# Antibody side-chain chemistry at a helix and loop of an Actinomyces PqqD family chaperone

This site on a lasso peptide biosynthesis PqqD family chaperone from Actinomyces poses a problem in polar recognition. An antibody must bury acidic helical side chains and exposed loop backbone, replacing their hydrogen bonds to water, beside strands that carry both positive and negative charge.

Target sequence: MANKKAAPLRVQTDYGEVALAPKSGKYWHLNSTAAQILDELQSGGDARSATDALVATYGISAEQASRDVASTIASLHREGLV

Starting antibody Fv: VH: EVQLQQSGPELVKPGASVKMSCKASGYTSTSEGMHWVKQKPGQGLEWIGYIWIDTGYTKYNEKFKGKATLTSDKSSSTAYMELSSLTSEDSAVYYCARGSTFEYWGQGTLVTVSA VL: DIVMTQSPATLSVTPGDRVSLSCRASQSVGNQLHWYRQKSHESPRLLIKYATVLASGIPSRFSGSGSGSDFTLSINSVEPEDVGVYYCQNRRRGVLTFGSGTKLEIK

Computed backbone of the complex, before any changes:
């Protein structure tokens, strides 16, 4: 079973939030949607709860929110953030 | 209907350990974390950490690392919390809570540390 | 960690009063702000999620407002059953922090 990687350092800036991998020094810009999804995952939620969070925040359909969550999680995995 | 049933009150001596349980029932998803929250008498709420019952993955509030240990039993849908090296500062009600925004709470387990 | 400051610490009211409870975060939390009420000898109960969304089963006299770092819970006509301690909570960056609480009591 793969172990979960160390959580990235997250910093709020004037132009959005940045996630930084401490070991590699790489950084990624997190738009507000990605930041909210990551907050949900890091606080014990999952894709379903992240979908609910986006519906509550933006008033979009559950189907659209679910697609946005899936796409964002895939991107976060590619970047090593989850 | 989701229900979280916690184990009964504990009266324990300083320096001892105590282990309490939180059993989930009626829940249709097991992917969300089970959280633990401390409340000293007449005081506010402190988040301890969470565990994913299915995988055993844990995350702790740094303040409680070394004090609290979270474990789980997937087959019984039960989360456990063990508190070690008890002092009077550990006397509190301990809640379990679950859901994306803590929609579900257990009834609390009272721990009293008395010499 | 983000510090959550609630005011007032205690609020004494008469049934029917309109009240507002304040929660201030030391850093922006966006809308990652949730409100709970705890009645005496009971577990906390979710009232408002994501700053403004009423939780299931919560009466419409409750409302939440604000974003960023300044948030308000409002009760437009307090009922005796609303007595309790109100807590705000944020979950930014996977760290869950509660405010110190506001105790609402009847005169």
């Amino acid at each position: 079973m793969a172990n979960k990687k160390a959580a990235p350092l997250r910093v709020q800036t004037d132009y959005g939030e940045v996630a930084l991998a401490p070991k590699s020094g790489k950084y990624w810009h997190l738009n507000s949607t990605a930041a909210q999804i990551l907050d949900e995952l890091q606080s014990g939620g999952d894709a379903r709860s992240a979908t609910d969070a986006l519906v509550a925040t933006y008033g979009i359909s559950a189907e659209q929110a679910s697609r946005d969550v899936a796409s964002t999680i895939a991107s976060l995995h590619r970047e090593g953030l989850v | 209907e989701v229900q979280l049933q916690q184990s009964g009150p504990e009266l324990v001596k300083p320096g001892a350990s105590v282990k309490m349980s939180c059993k989930a029932s009626g829940y249709t998803s097991t992917s969300e974390g089970m959280h633990w929250v401390k409340q000293k008498p007449g005081q506010g709420l402190e988040w301890i950490g969470y565990i994913w019952i299915d995988t055993g993955y844990t995350k702790y509030n740094e303040k409680f690392k070394g004090k609290a240990t979270l474990t789980s039993d997937k087959s019984s849908s039960t989360a456990y919390m063990e508190l070690s090296s008890l002092t009077s500062e550990d006397s509190a009600v301990y809640y379990c809570a679950r859901g994306s925004t803590f929609e579900y709470w257990g009834q609390g387990t009272l721990v009293t540390v008395s010499a | 960690d983000i510090v959550m400051t609630q005011s007032p610490a205690t609020l004494s009211v008469t049934p029917g009063d309109r009240v507002s409870l304040s929660c201030r975060a030391s850093q922006s939390v966006g809308n990652q702000l949730h409100w709970y009420r705890q009645k005496s000898h009971e577990s906390p109960r979710l009232l408002i999620k994501y700053a403004t969304v009423l939780a299931s089963g919560i009466p419409s006299r409750f409302s939440g407002s604000g974003s960023g770092s300044d948030f308000t819970l409002s009760i437009n006509s307090v009922e005796p059953e609303d007595v309790g301690v109100y807590y705000c909570q944020n979950r930014r960056r996977g760290v869950l922090t509660f405010g110190s609480g506001t105790k609402l009591e009847i005169k």

Structures and mutational effects are all inferred computationally, not measured. Numbering is sequential along each chain. Antibody residues are labelled heavy or light, and unlabelled residues belong to the target. Each variant is compared with the parent sequence, the best design up to that point.

Initially, the heavy chain reads the backbone from Gln42 to Gly44, while the light chain covers the flanking helices and reaches Arg10 and Glu17.

## 1. Light R91K/R93F

Light R91K/R93F is predicted to be beneficial and is carried forward. In CDR-L3, light Lys91 keeps the contact with Ser43 and adds a salt bridge to Glu40. Light Phe93 still lies against Arg10, giving up a hydrogen bond to its backbone and a salt bridge to Glu17, but removing a close pairing of positive charges. Either mutation could explain the gain.

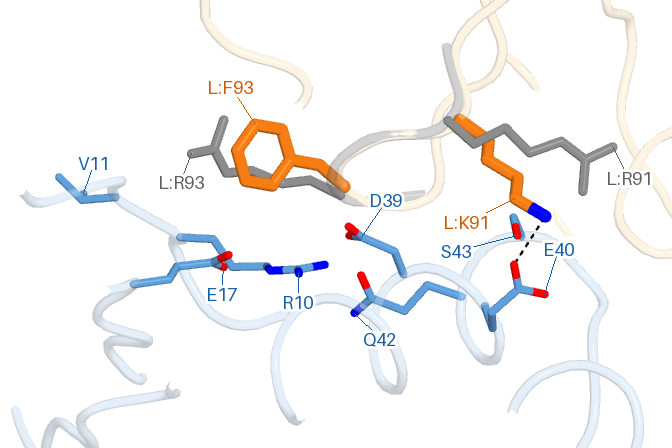
Light R91K/R93F near Arg10, Glu17 and Glu40, with old side chains gray, new ones orange and target residues blue. Throughout, dashed lines are the polar contacts of just the one model drawn; only those that persist from model to model count as bonds in the text.

## 2. Heavy W52R / light V53A

The prediction for heavy W52R / light V53A is beneficial, and both mutations enter the parent sequence. Heavy Trp52 rests on Gly44 and Gly45, whereas arginine hydrogen-bonds to the backbone of Leu41 and Gly45. A flexible donor plausibly suits these exposed carbonyls. Light Ala53 largely withdraws from Ala56, with unknown individual effect.

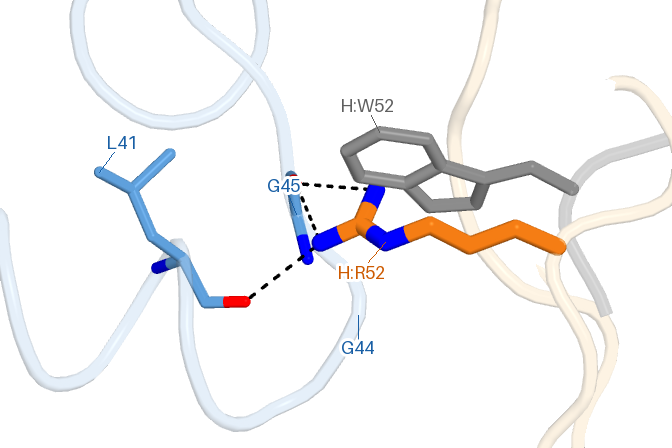
Heavy W52R beside Leu41, Gly44 and Gly45.

## 3. Heavy S100K / light R92A

Heavy S100K / light R92A is predicted to be strongly deleterious. The complex cannot be modelled reliably, so the new contacts are unknown. Alanine cannot supply light Arg92's salt bridges to Glu17 and Asp39, and lysine may fit poorly where heavy Ser100 hydrogen-bonds to Glu40.

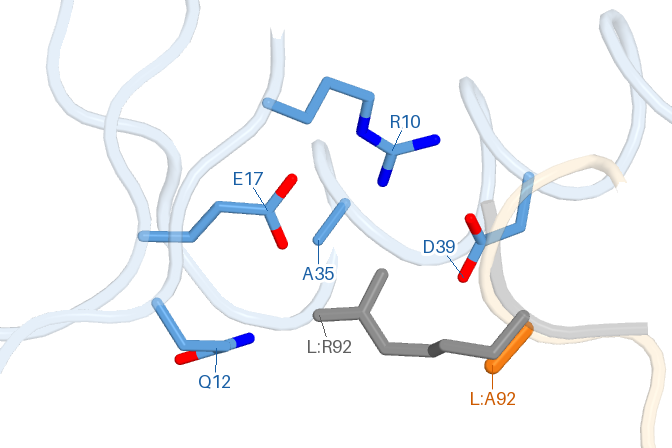
Light R92A overlaid on the parent's pose, near Arg10, Glu17 and Asp39.

## 4. Heavy R52K/Y57F

In CDR-H2, heavy R52K/Y57F is predicted to be neutral and is not retained. Heavy Lys52 preserves the Gly45 hydrogen bond but not the one to Leu41, suggesting that the latter is dispensable. Heavy Phe57 contacts Asn3, where tyrosine contacts Lys4.

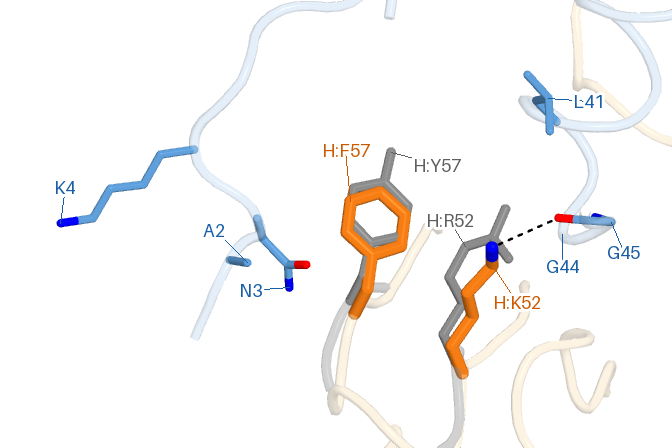
Heavy R52K/Y57F with Asn3, Lys4, Leu41 and Gly45.

## 5. Heavy Y57R / light Y50T

Combining heavy Y57R / light Y50T has a deleterious predicted effect. Light Tyr50 spans two helices, hydrogen-bonding to Glu40 and covering Ala53 and Ala56, while the shorter threonine reaches only Thr57. Heavy Arg57 loses the Lys4 contact and finds no stable partner. The loss of either ring may matter.

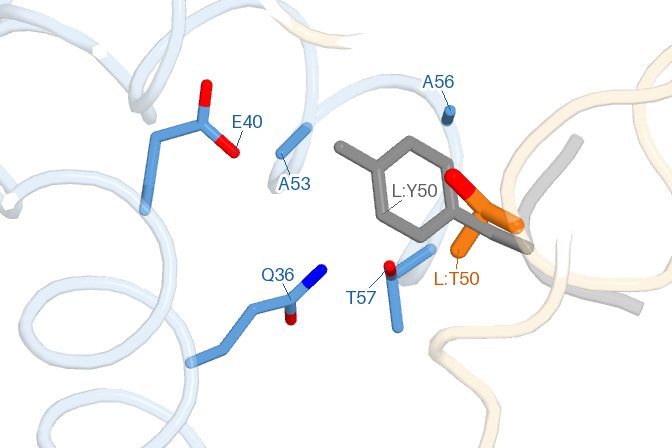
Light Y50T near Glu40, Ala53, Ala56 and Thr57.

## 6. Light F93L/G94D

Light F93L/G94D is predicted to be deleterious. Light Leu93 still meets Arg10, but its backbone hydrogen bond to Asp39 disappears, as does light Leu96's contact with Ser43. Light Asp94 touches Gln42, yet replacing glycine may distort the loop or bring unfavorable charge near Asp39.

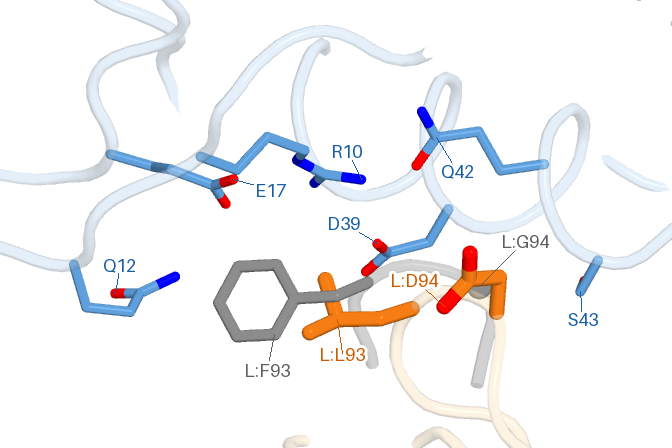
Light F93L/G94D beside Arg10, Asp39, Gln42 and Ser43.

## 7. Heavy Y27R/Y50W

For heavy Y27R/Y50W, the predicted effect is neutral, leaving the parent sequence unchanged. Heavy Trp50 maintains the hydrogen bond to the Gln42 backbone, and heavy position 27 stays peripheral. Backbone bonds to Leu41, Gly44 and Gly45 are lost while light Arg92 gains a bond to Gln12. The contacts do not readily explain this tolerance.

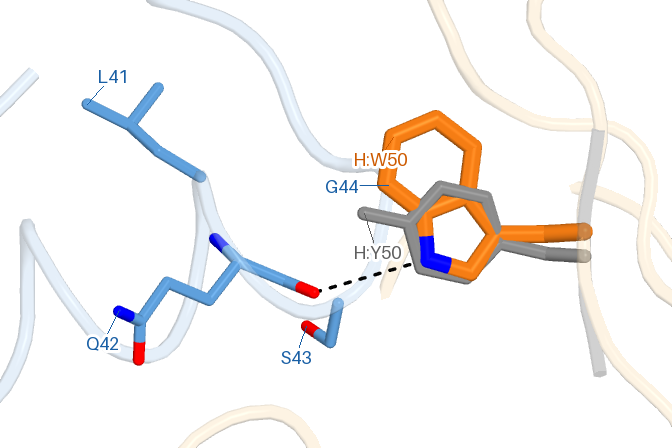
Heavy Y50W against Gln42, Ser43 and Gly44.

## 8. Light N31S/F93E

The variant light N31S/F93E is predicted to be deleterious. Light Ser31 preserves the hydrogen bond to Thr57. Light Glu93 lies against Arg10 without forming a salt bridge and approaches Glu17, so repulsion is a plausible cause. Heavy Lys59 also loses its bond to the Gln42 backbone.

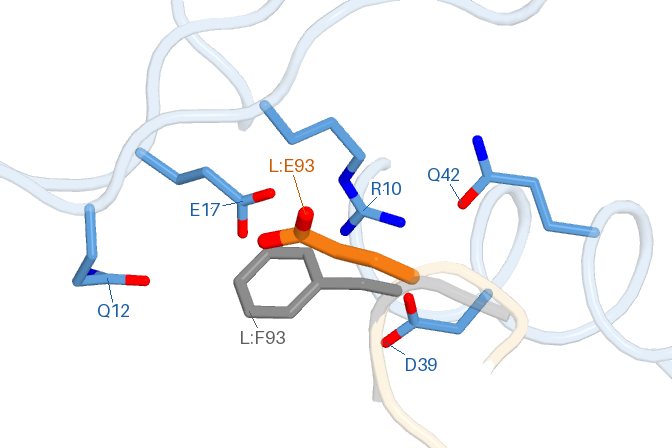
Light F93E near Arg10, Glu17 and Asp39.

## 9. Heavy S31Y / light L96Y

Heavy S31Y / light L96Y yields a strongly deleterious prediction. Heavy Tyr31 forfeits serine's hydrogen bonds to Asp46. Light Tyr96 adds hydrogen bonds to Ser43, but heavy His35 loses its own to that residue's backbone. The larger rings may disrupt a closely fitted polar network.

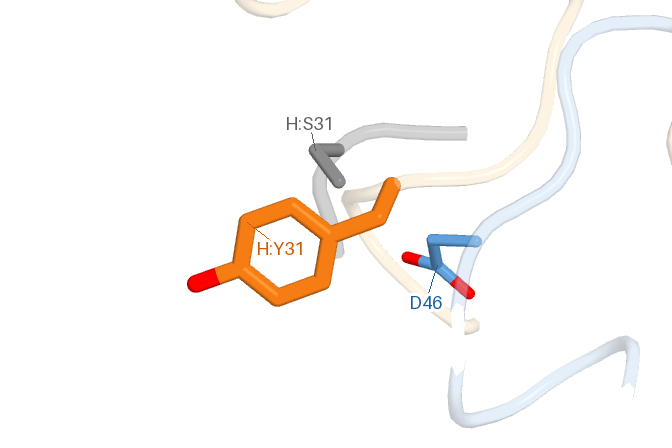
Heavy S31Y beside Asp46.

## 10. Heavy S100A / light Q32G

Heavy S100A / light Q32G is predicted to be neutral and is not adopted. Heavy Ala100 exchanges the Glu40 hydrogen bond for contact with Ser49, and light Gly32 no longer reaches Asp39. Either the original contacts contribute little, or gains elsewhere compensate, including a bond from heavy Thr58 to Asn3.

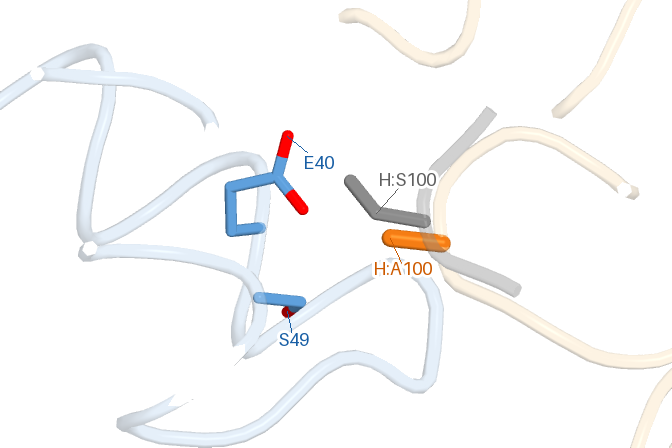
Heavy S100A with Glu40 and Ser49.

## 11. Heavy R52E / light R92L

With heavy R52E / light R92L, the predicted effect is strongly deleterious. Heavy Glu52 pairs with Lys4 but cannot donate hydrogen bonds to the Leu41 and Gly45 carbonyls. Light Leu92 only grazes Asp39, and both of arginine's salt bridges vanish. The new ion pair appears insufficient to offset these losses.

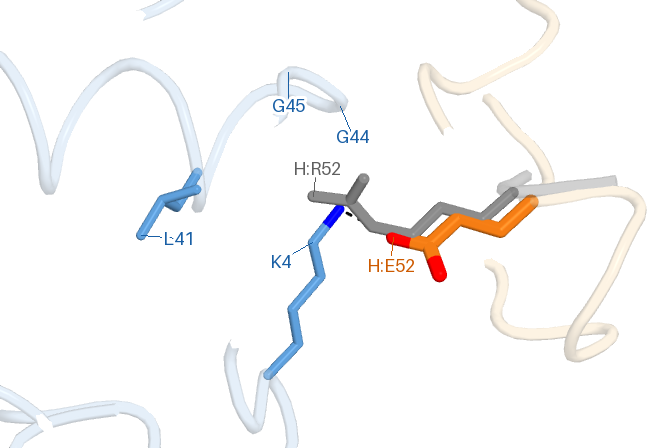
Heavy R52E near Lys4, Leu41 and Gly45.

## 12. Light N31T/Q32M

In CDR-L1, light N31T/Q32M is predicted to be beneficial and joins the parent sequence. Light Thr31 keeps the Thr57 hydrogen bond and adds packing there. Light Met32 extends across Gln36, Asp39 and Glu40, where glutamine meets only Asp39. Both probably improve coverage of the carbon portions of polar side chains.

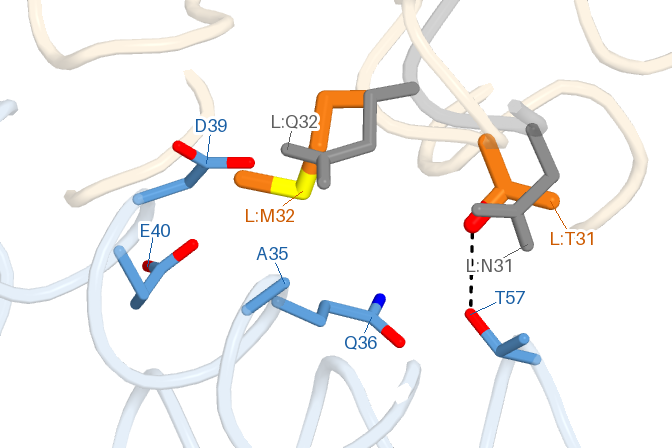
Light N31T/Q32M against Gln36, Asp39, Glu40 and Thr57.

## 13. Light M32Q/F93R

The double reversion light M32Q/F93R is predicted to be deleterious. Light Gln32 makes only marginal contact with the helix. Light Arg93 regains the Glu17 salt bridge but again brings positive charge close to Arg10. Looser packing, repulsion or both may outweigh the restored bridge.

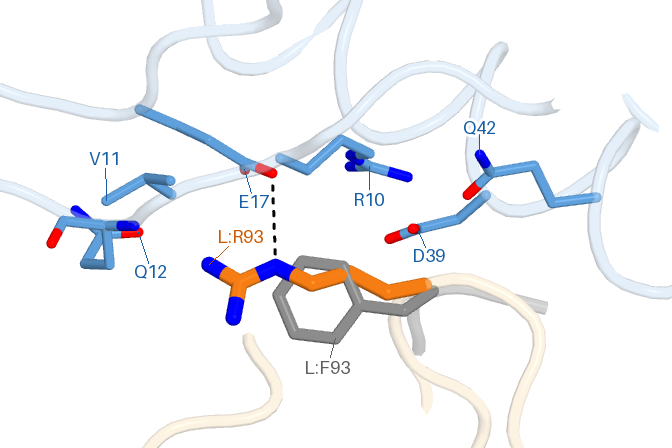
Light F93R beside Arg10, Glu17 and Asp39.

## 14. Heavy G33D / light R92P

Heavy G33D / light R92P is predicted to be strongly deleterious, and no dependable binding geometry emerges. Aspartate may crowd the backbone hydrogen bond between heavy Gly33 and Gly44. Proline removes the charge that pairs with Glu17 and Asp39 and could reshape CDR-L3.

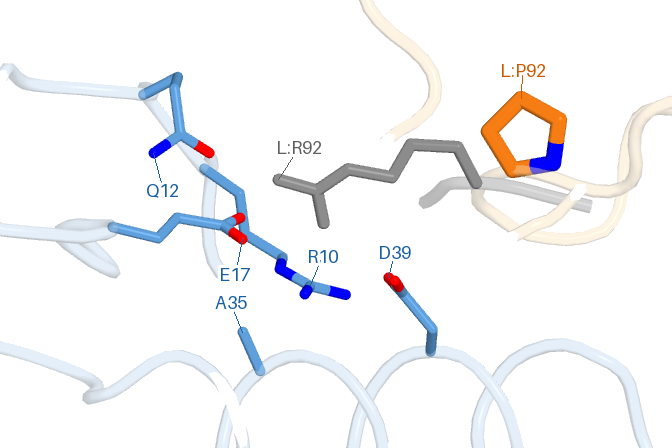
Light R92P near Arg10, Glu17 and Asp39.

## 15. Light T31I/K91R

For light T31I/K91R, the prediction is deleterious. Light Ile31 contacts Ala56 and Thr57 but lacks a hydroxyl to bond with the latter. Light Arg91 stays against Ser43 without the Glu40 salt bridge. Extra nonpolar contact apparently fails to replace these polar interactions.

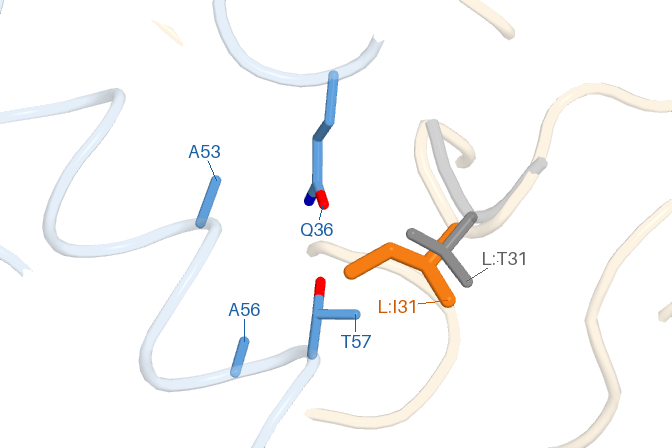
Light T31I beside Ala56 and Thr57.

## 16. Heavy G33A / light K91R

Heavy G33A / light K91R is predicted to be neutral and is not kept. Heavy Ala33 preserves the backbone bond to Gly44 and adds packing there, while light Arg91 again loses the Glu40 bridge. Unless alanine compensates, that bridge matters little, which points to light T31I as the likelier liability in variant 15.

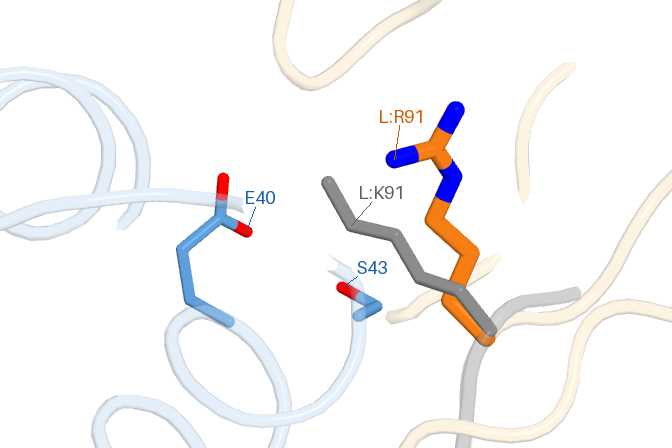
Light K91R with Glu40 and Ser43.

## 17. Heavy R52K/T58A

Heavy R52K/T58A gives a neutral prediction, so the parent sequence stands. Heavy Lys52 again retains the Gly44 contact and the Gly45 hydrogen bond, supporting lysine as a substitute for arginine. Neither residue at heavy position 58 consistently engages the target.

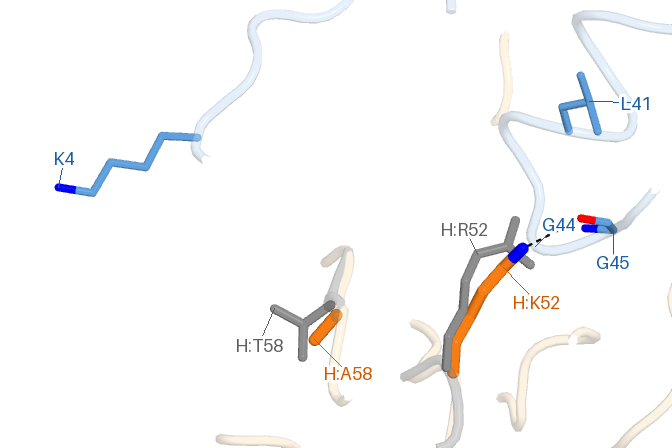
Heavy R52K/T58A with Lys4, Leu41, Gly44 and Gly45.

## Best design and predicted preferences

Variant 12 is the best design, with a predicted interface far better than the starting one. It carries heavy W52R and light N31T/Q32M/V53A/R91K/R93F.

Final sequence: VH: EVQLQQSGPELVKPGASVKMSCKASGYTSTSEGMHWVKQKPGQGLEWIGYIRIDTGYTKYNEKFKGKATLTSDKSSSTAYMELSSLTSEDSAVYYCARGSTFEYWGQGTLVTVSA VL: DIVMTQSPATLSVTPGDRVSLSCRASQSVGTMLHWYRQKSHESPRLLIKYATALASGIPSRFSGSGSGSDFTLSINSVEPEDVGVYYCQNKRFGVLTFGSGTKLEIK

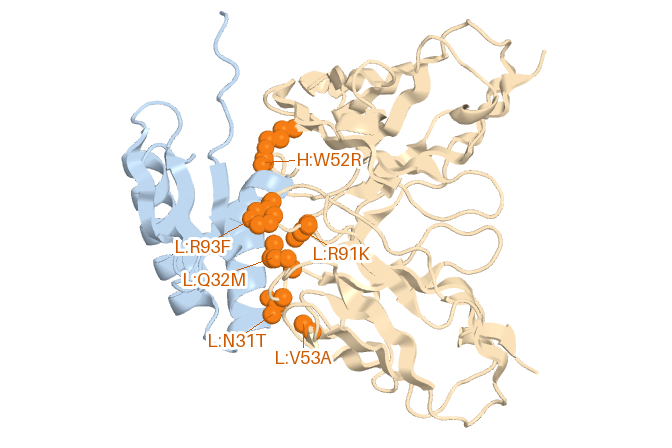
The final complex, with the target pale blue, the antibody pale orange and side chains that differ from the start as orange spheres.

Because mutations come in pairs, individual preferences remain inferences. Along the backbone from Leu41 to Gly45, the predictions favor hydrogen-bond donors: arginine or lysine at heavy 52 and tyrosine or tryptophan at heavy 50, alongside heavy His35 and heavy Lys59. Small residues suit the close approach to the loop, with serine at heavy 31 and glycine or alanine at heavy 33.

On the light chain, the predictions favor threonine at 31, methionine at 32 and tyrosine at 50 to cover the helices. They also favor a cation at light 91, arginine at light 92 to bridge Glu17 and Asp39, and uncharged phenylalanine at light 93 against Arg10.

The main predicted risk is replacing light Arg92, since every variant that does so fares much worse. Also disfavored are paired bulky rings at heavy 31 and light 96, and variants carrying an acid at heavy 33, heavy 52 or light 94, either charge at light 93, or no hydrogen-bonding side chain at light 31.